The target was dTDP-6-deoxy-L-talose 4-dehydrogenase (NAD(+)) from Pseudomonadota: MKIAVTGANGYIGRYVLPLLVARGHEVLAISNRVDQTDEAGLRWLEADLLDTEACRRVMIENRSEGLLHLAWYAEHGKFWTAPENFAWMQTTSCLLEAFRDAGGRRAVLAGTCAEYDWSYGYCVEDKTPLAPRSIYGKCKDETRQFAEAFCQANGIGFAWARIFFPYGPGEPEARLLPSVLRSLCLGQPVKCSHGRQFRDFIHVSDAAAALTHLLVTSQKNGAFNIASGEPMRLGALVQLCANHFPEALPIEFGAVPVAADDPPMLVGSAEKLLESGWCPQISVDEGIARYVKHYVDLLRG

The starting design was a 68-residue minibinder: NELLEIVKKQLSPEEFKLYEKFIKKFLKQLNDDDDGEDGEEELEYILRYIKDRRENFAEREEERRKKQ

Backbone model:
């Protein structure tokens, strides 16, 4: 199948591309900045999708049967309230219209756990209320409503992937685990929040496999949590990292403040995704061991 | 164990079915913690969360009917 992937040079996109190529698909990897070289079954295309003329041109000229839309404004710490969220709503609408006009048949678009009402703590598709607090969450949910209606009206298969917390090599450096692992590798103290909150951490390779599965294997439509379904205490996760470093100093819990509205729990049900035929391959113990090795190789040698 | 039976008494059978796997995983983690006080706070959070969702369900269904 011919597949267009937006955000292809991003964290998750880099894990999805080899999965699609290995399955024999022809992949068009679209990114706003490309320094990669084309490979068998994988072609890179640099485009500014926020330019709606360029967005339409790319889709019409390259005609894809499948779409994985991962591109969105994602600058750490800024994306929650950024006005770029409104531009990406508009771009996504244009992208879907061009995809239909190009003969598109199935689309998977990246959503977020920020669409849910976070007072619920355990999020189940089609059950937990959608009450996003942020501009980011609101724009994502508005985009989902458009995309769902648009694809249904045009006979396009559609899945909306509500992504929880991917971790693993290549994660943006400003996030929790990269910061923790860098400190451990450099022999510096690890500073952490109180660490009592629960989150749903899913290995990025399992998240990428889920997105690939929803696009090319499953024919099921609707919203799917991209989640492990396993509650993980942040402090326990940080300690699991530190356990790989015999010389580690005690973790400084409480050294980093927590936002007043930080939810004490945010975990996604994986039951719908499991029922669709996806199966996780990487336990948290294995995922952290791989992540530690990645940072040790990077910083110590 | 006793925590699971407490949770079952607080939920309808349908609600328990919906959350059962999550509750069992969460209670297992509470039993594995070194600090039982943290586990009890988190159980109280879950029970309050489930009760609040249950108590608000009828109101949300009525609001949906009014919007039709």
């Amino acid at each position: 199948m011919k597949i267009a992937v937006t955000g292809a040079n991003g964290y998750i996109g880099r894990y999805v591309l080899p999965l699609l190529v290995a399955r024999g698909h022809e992949v068009l990897a679209i990114s706003n900045r490309v320094d990669q070289t084309d490979e068998a079954g994988l072609r890179w295309l640099e485009a500014d999708l926020l330019d709606t003329e360029a967005c339409r041109r790319v889709m019409i000229e390259n005609r894809s049967e499948g779409l994985l839309h991962l591109a969105w404004y994602a600058e750490h710490g800024k994306f929650w309230t950024a006005p770029e969220n409104f531009a990406w709503m508009q771009t996504t609408s244009c992208l879907l219209e061009a995809f239909r006009d190009a003969g598109g048949r199935r689309a998977v678009l990246a959503g977020t756990c920020a669409e849910y009402d976070w007072s619920y703590g355990y999020c189940v598709e089609d059950k937990t209320p959608l009450a996003p607090r942020s501009i980011y969450g609101k724009c994502k949910d508005e985009t989902r409503q458009f995309a769902e209606a648009f694809c249904q009206a045009n006979g396009i298969g559609f899945a909306w992937a509500r992504i929880f917390f991917p971790y693993g090599p290549g994660e943006p450096e400003a996030r929790l685990l990269p910061s923790v692992l860098r400190s451990l590798c450099l022999g510096q103290p690890v500073k952490c929040s109180h660490g009592r909150q629960f989150r749903d951490f899913i290995h990025v390779s399992d998240a990428a496999a889920a997105l690939t599965h929803l696009l090319v294997t499953s024919q099921k439509n609707g919203a799917f949590n991209i989640a492990s379904g396993e509650p993980m205490r942040l402090g326990a996760l940080v300690q699991l990292c530190a356990n790989h470093f015999p010389e580690a100093l005690p973790i400084e819990f409480g050294a980093v403040p927590v936002a007043a509205d930080d939810p004490p729990m945010l975990v996604g049900s994986a039951e719908k995704l499991l029922e669709s035929g996806w199966c996780p391959q990487i336990s948290v113990d294995e995922g952290i061991a791989r992540y530690v090795k990645h940072y040790v190789d990077l910083l110590r040698g | 164990n006793e925590l699971l039976e407490i949770v079952k008494k607080q939920l309808s059978p349908e609600e328990f079915k919906l959350y059962e796997k999550f509750i069992k995983k969460f209670l297992k983690q509470l039993n594995d913690d070194d600090d039982g006080e943290d586990g009890e706070e988190e159980l109280e959070y879950i029970l309050r969360y489930i009760k609040d969702r249950r108590e608000n369900f009828a109101e949300r269904e009525e609001e949906r009917r009014k919007k039709q």

The target site consisted mostly of loops. It offered aromatic and nonpolar surface at Y120, Y122, F198, P231, P264 and M265, together with charged residues such as K127, R196, E230 and R233. All structures and outcomes described here came from computational models and were not measured in the laboratory.

The first step introduced Y45->W, Y49->N and D52->K into the binder, which was then predicted to bind more tightly. The starting design could not be placed reliably, whereas the new W45 lay against target S119, Y120, G121, P264 and M265. One turn along helix 3, N49 hydrogen-bonded to the backbone of target S119, while K52 made no lasting contact. The broad indole ring may have anchored the helix by spanning two loops. All three mutations were carried forward.

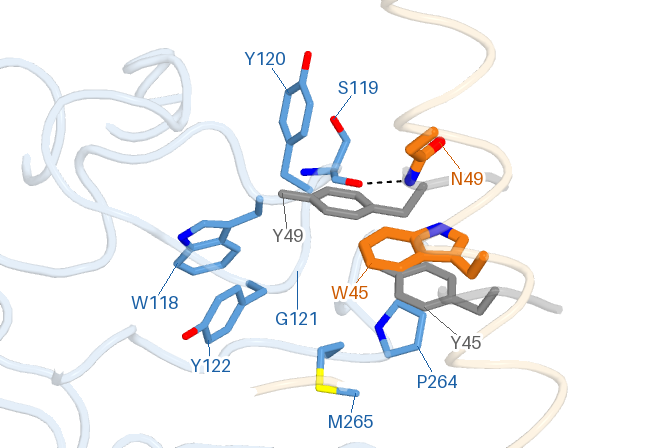
Y45->W and Y49->N near target S119, Y120 and M265, with old side chains in gray, new ones in orange and target residues in blue. Throughout, dashed lines are the polar contacts of just the one model drawn; the text follows the consensus of the predictions, so the two can differ.

Y19->F, F26->L and Q29->H, all in helix 2, left predicted binding about the same and were not kept. F19 still met target Y122, suggesting that the hydroxyl was dispensable. The smaller L26 retained target F198 and M265 but lost P231, which H29 now reached through packing and a backbone hydrogen bond, perhaps in compensation.

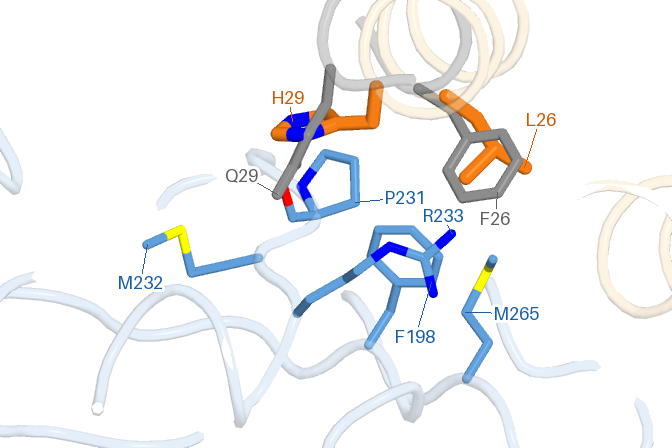
F26->L and Q29->H beside target F198, P231 and M265.

With L18->V, Q29->M and N49->H, the binder was predicted to bind more weakly than the best design so far. L18 had touched target V124 and K127, Q29 had rested on target F198, and N49 had bonded to the target backbone. The variant, which was discarded, had no dependable placement, so the loss could not be traced to a particular contact.

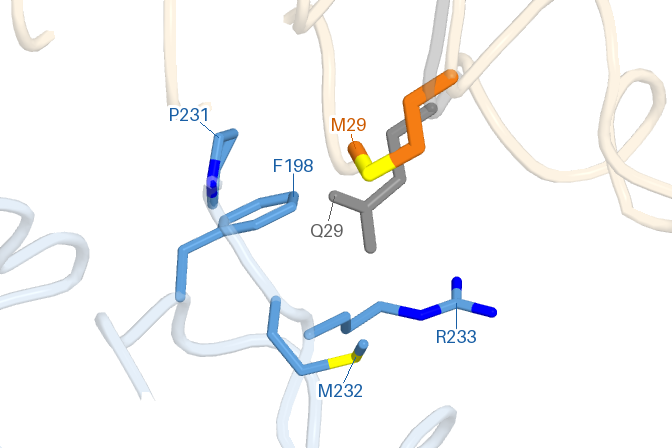
Q29->M with target F198, P231 and R233.

The next step, G39->S, E41->R and R53->K, also weakened predicted binding and was dropped. Beforehand, G39 had only grazed target R233, E41 had lacked a stable partner, and R53 had lain against target Y120. These modest contacts did not explain why the complex could no longer be modelled with confidence.

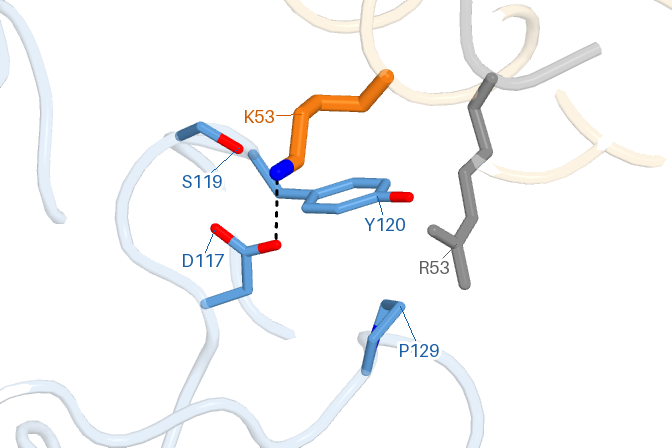
R53->K near target S119, Y120 and P129.

E42->M and F57->D gave a design predicted to bind more tightly, and both were retained. Where E42 had touched only target F198, M42 also reached P264 and M265. A flexible, nonpolar side chain probably suited this hydrophobic patch better than a carboxylate, which is costly to remove from water. Position 57 made no lasting contact in either form, although its effect was not isolated. Binder R53 now lay near the like charge of target K127.

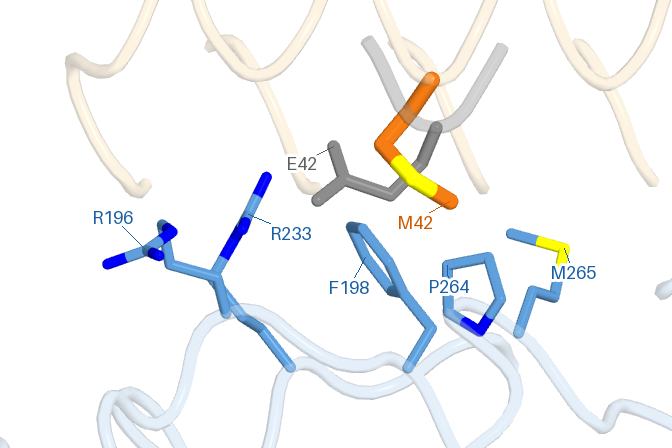
E42->M among target F198, P264 and M265.

After F22->K, D33->W and R53->Y, predicted binding was far weaker, and the set was rejected. F22 had nestled among target Y122, P231, M265 and V267, D33 had formed a salt bridge with target R233, and R53 had adjoined target K127. No reliable binding mode remained. Placing a lysine charge in the nonpolar surroundings of position 22 was a plausible cause, though not the only one possible.

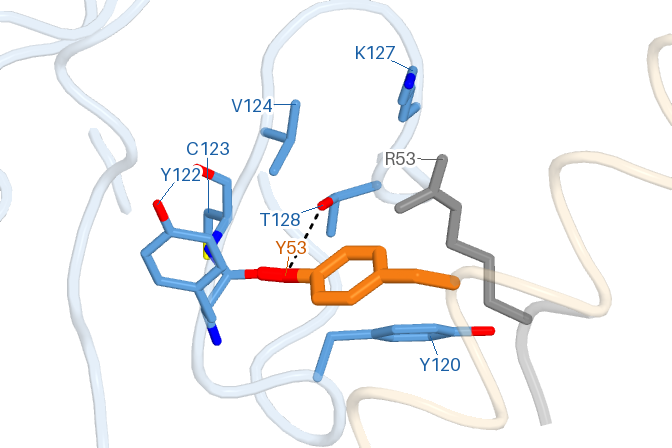
R53->Y beside target Y120, V124 and K127.

The variant carrying W45->Q, N49->W and K52->L was predicted to bind more weakly and was set aside. Q45 merely brushed target P264, giving up the broad packing of the tryptophan, and L52 lost the lysine's contacts with target S119 and Y120. W49 still bonded to the backbone of target S119 and lay against Y120, G121 and M265, but an indole one turn along apparently could not make up the losses.

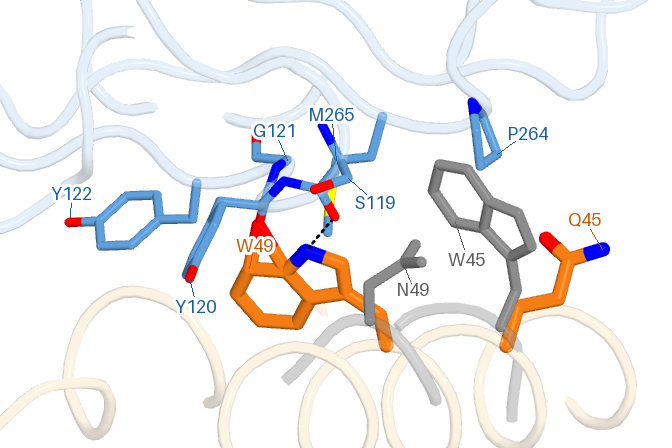
N49->W and W45->Q near target Y120, P264 and M265, with the old binder laid onto the new pose.

Q29->E, D32->K and R53->V produced a binder predicted to bind far more tightly, which became the best design so far. V53 packed against target Y120 and K127 without the arginine's positive charge, and binder D57 gained a salt bridge to K127. E29 stayed on target F198, while position 32 still had no steady partner. Relief of repulsion near target K127 was the most direct interpretation, although the valine was not tested alone.

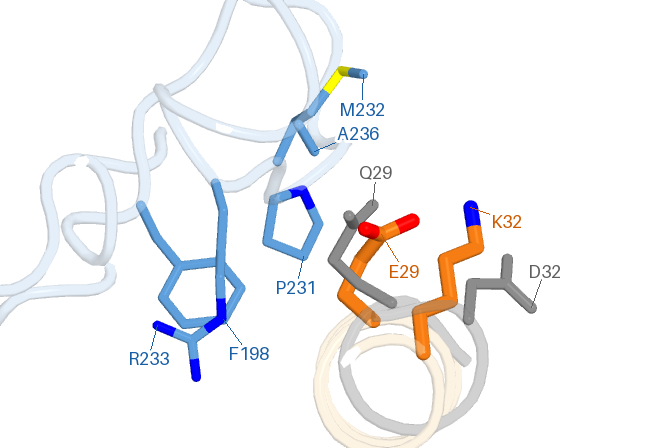
Q29->E and D32->K with target F198, P231 and R233.

Pairing L18->F with F22->L made predicted binding far weaker, and neither was kept. F18 added target V124 to the existing contact with K127, but L22 held only target Y122 and P231, losing M265 and V267. Binder E29 and L30 also came away from target F198. Leucine may have been too small to fill the space occupied by the phenyl ring.

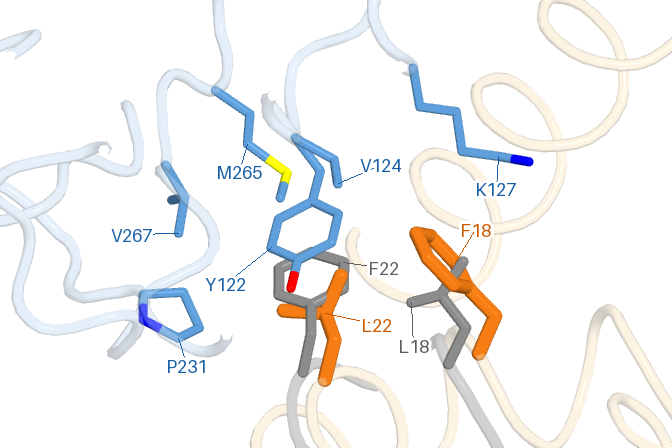
F22->L and L18->F near target Y122, V124, P231 and M265.

A large loss of predicted affinity also followed Y19->W, L30->F and R60->G, which were discarded. W19 remained on target Y122, F30 exchanged the leucine's packing on target F198 for a glancing contact with R233, and position 60 had no stable partner before or after. Binder V53 lost target K127. These changes hardly accounted for so large an effect, though glycine may also have destabilized helix 3.

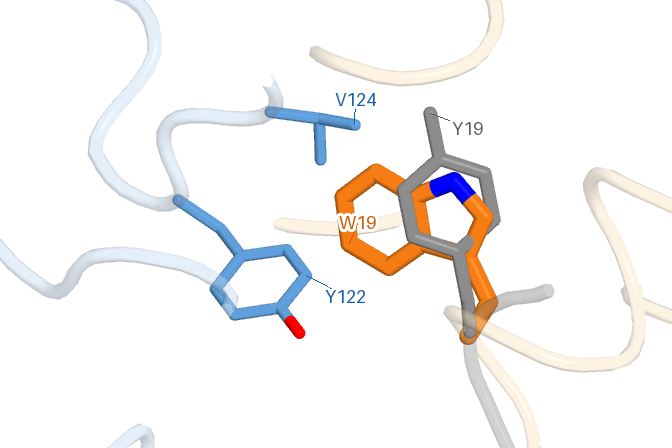
Y19->W beside target Y122 and V124.

The design with F22->V, F26->W and D38->E was predicted to bind far more weakly and was not pursued. V22 reached only target Y122, losing P231, M265 and V267. W26 kept target F198 and M265, and E38 turned a marginal contact with target R233 into a salt bridge. Reduced packing at position 22 was therefore the likeliest explanation.

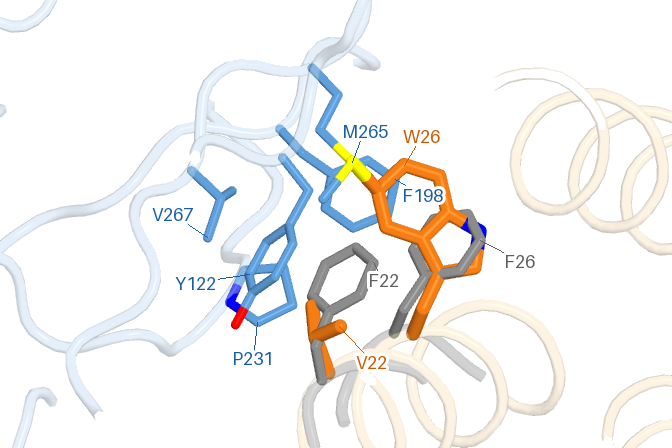
F22->V and F26->W among target Y122, F198 and M265.

Predicted binding was essentially unchanged by E29->W, L30->Y and D33->E, so the best design so far stood. W29 spread from target F198 onto P231, M232, R233 and A236. However, Y30 lost the leucine's contact with target F198, E33 lost the salt bridge to target R233, and binder M42 and I46 left target M265. The gains and losses may have cancelled.

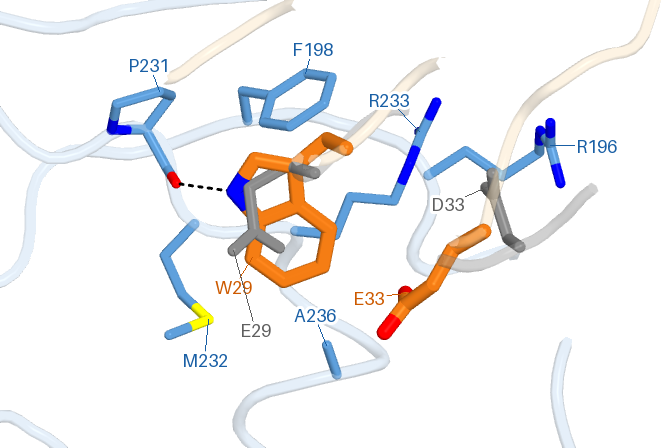
E29->W and D33->E with target F198, P231, R233 and A236.

D33->E, V53->T and N56->L likewise made little difference to predicted affinity and were not adopted. E33 touched target R233 without a salt bridge, but binder D35 supplied one instead. T53 kept target K127 but not Y120, and L56 traded a hydrogen bond to target Y120 for packing on P129. This part of the interface seemed to accommodate alternative pairings.

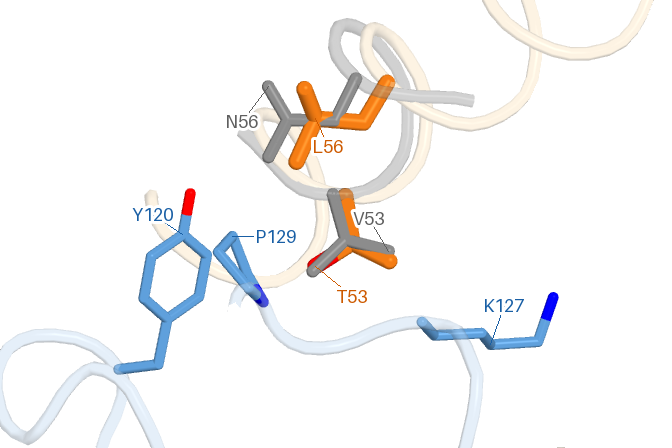
V53->T and N56->L near target Y120, K127 and P129.

With F22->M and K52->Q, the binder was predicted to bind more weakly, and both were rejected. Q52 lay on target Y120 as the lysine had, whereas M22 retained target Y122 and M265 but lost P231 and V267. Binder M42 also lost target M265. As with leucine and valine, hydrophobicity alone appeared not to replace the flat ring at position 22.

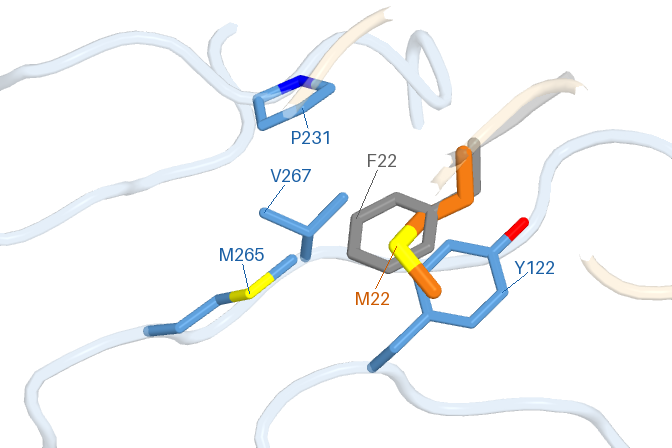
F22->M among target Y122, P231, M265 and V267.

D38->F, R54->E and E61->T led to tighter predicted binding and were retained. D38 had only skimmed target R196 and R233, whereas F38 packed against R196, as aromatic rings often do with arginine. R54 had lacked a steady partner, but E54 formed a salt bridge with target K127, replacing the one from binder D57. Position 61 stayed out of stable contact. Either new interaction could have contributed.

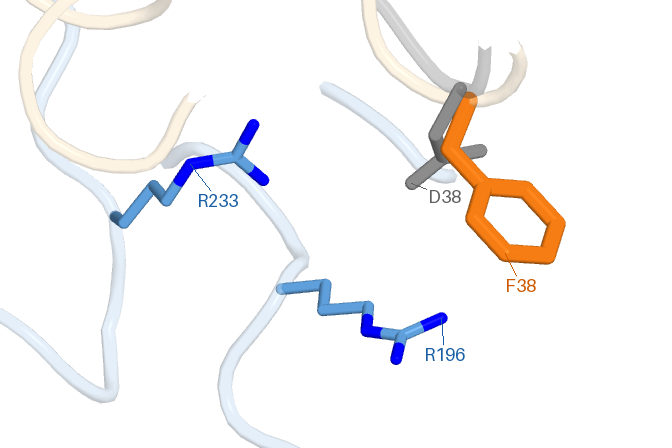
D38->F beside target R196 and R233.

This was the best design overall, predicted to bind far more tightly than the starting design: NELLEIVKKQLSPEEFKLYEKFIKKFLKELNKDDDGEFGEEMLEWILRNIKKVEENDAERTEERRKKQ

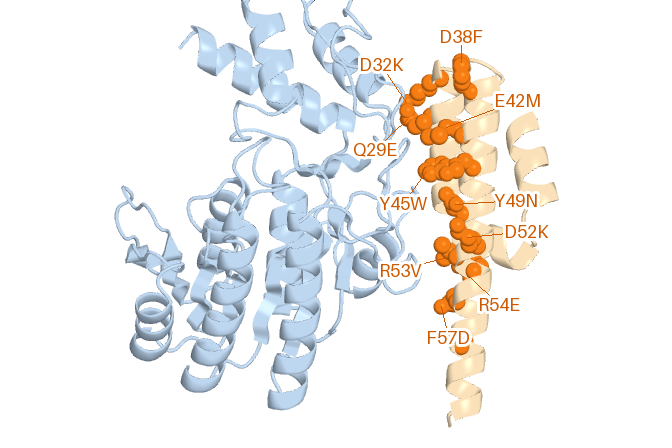
The whole final complex, with the target in pale blue, the binder in pale orange and side chains that differ from the start as orange spheres.

Taken together, the predictions favored a hydrophobic core contributed by binder helices 2 and 3. It comprised F22 against target Y122, P231 and M265, F26 and M42 against target F198 and M265, and W45 between the target loops bearing Y120 and P264, with N49 hydrogen-bonding to the target backbone nearby. Around this core they favored a small, uncharged residue at binder position 53, an acid at 54 or 57 facing target K127, and an aromatic ring at 38 against target R196. Binder D33 paired with target R233, and binder K21 and K25 with target E271 and E230.

Binder position 29 accepted varied side chains, whereas every variant that replaced F22 was predicted to bind more weakly. The predictions also argued against giving up W45 or placing positive charge beside target K127. Because the mutations always came in groups, these preferences for individual positions remained inferences.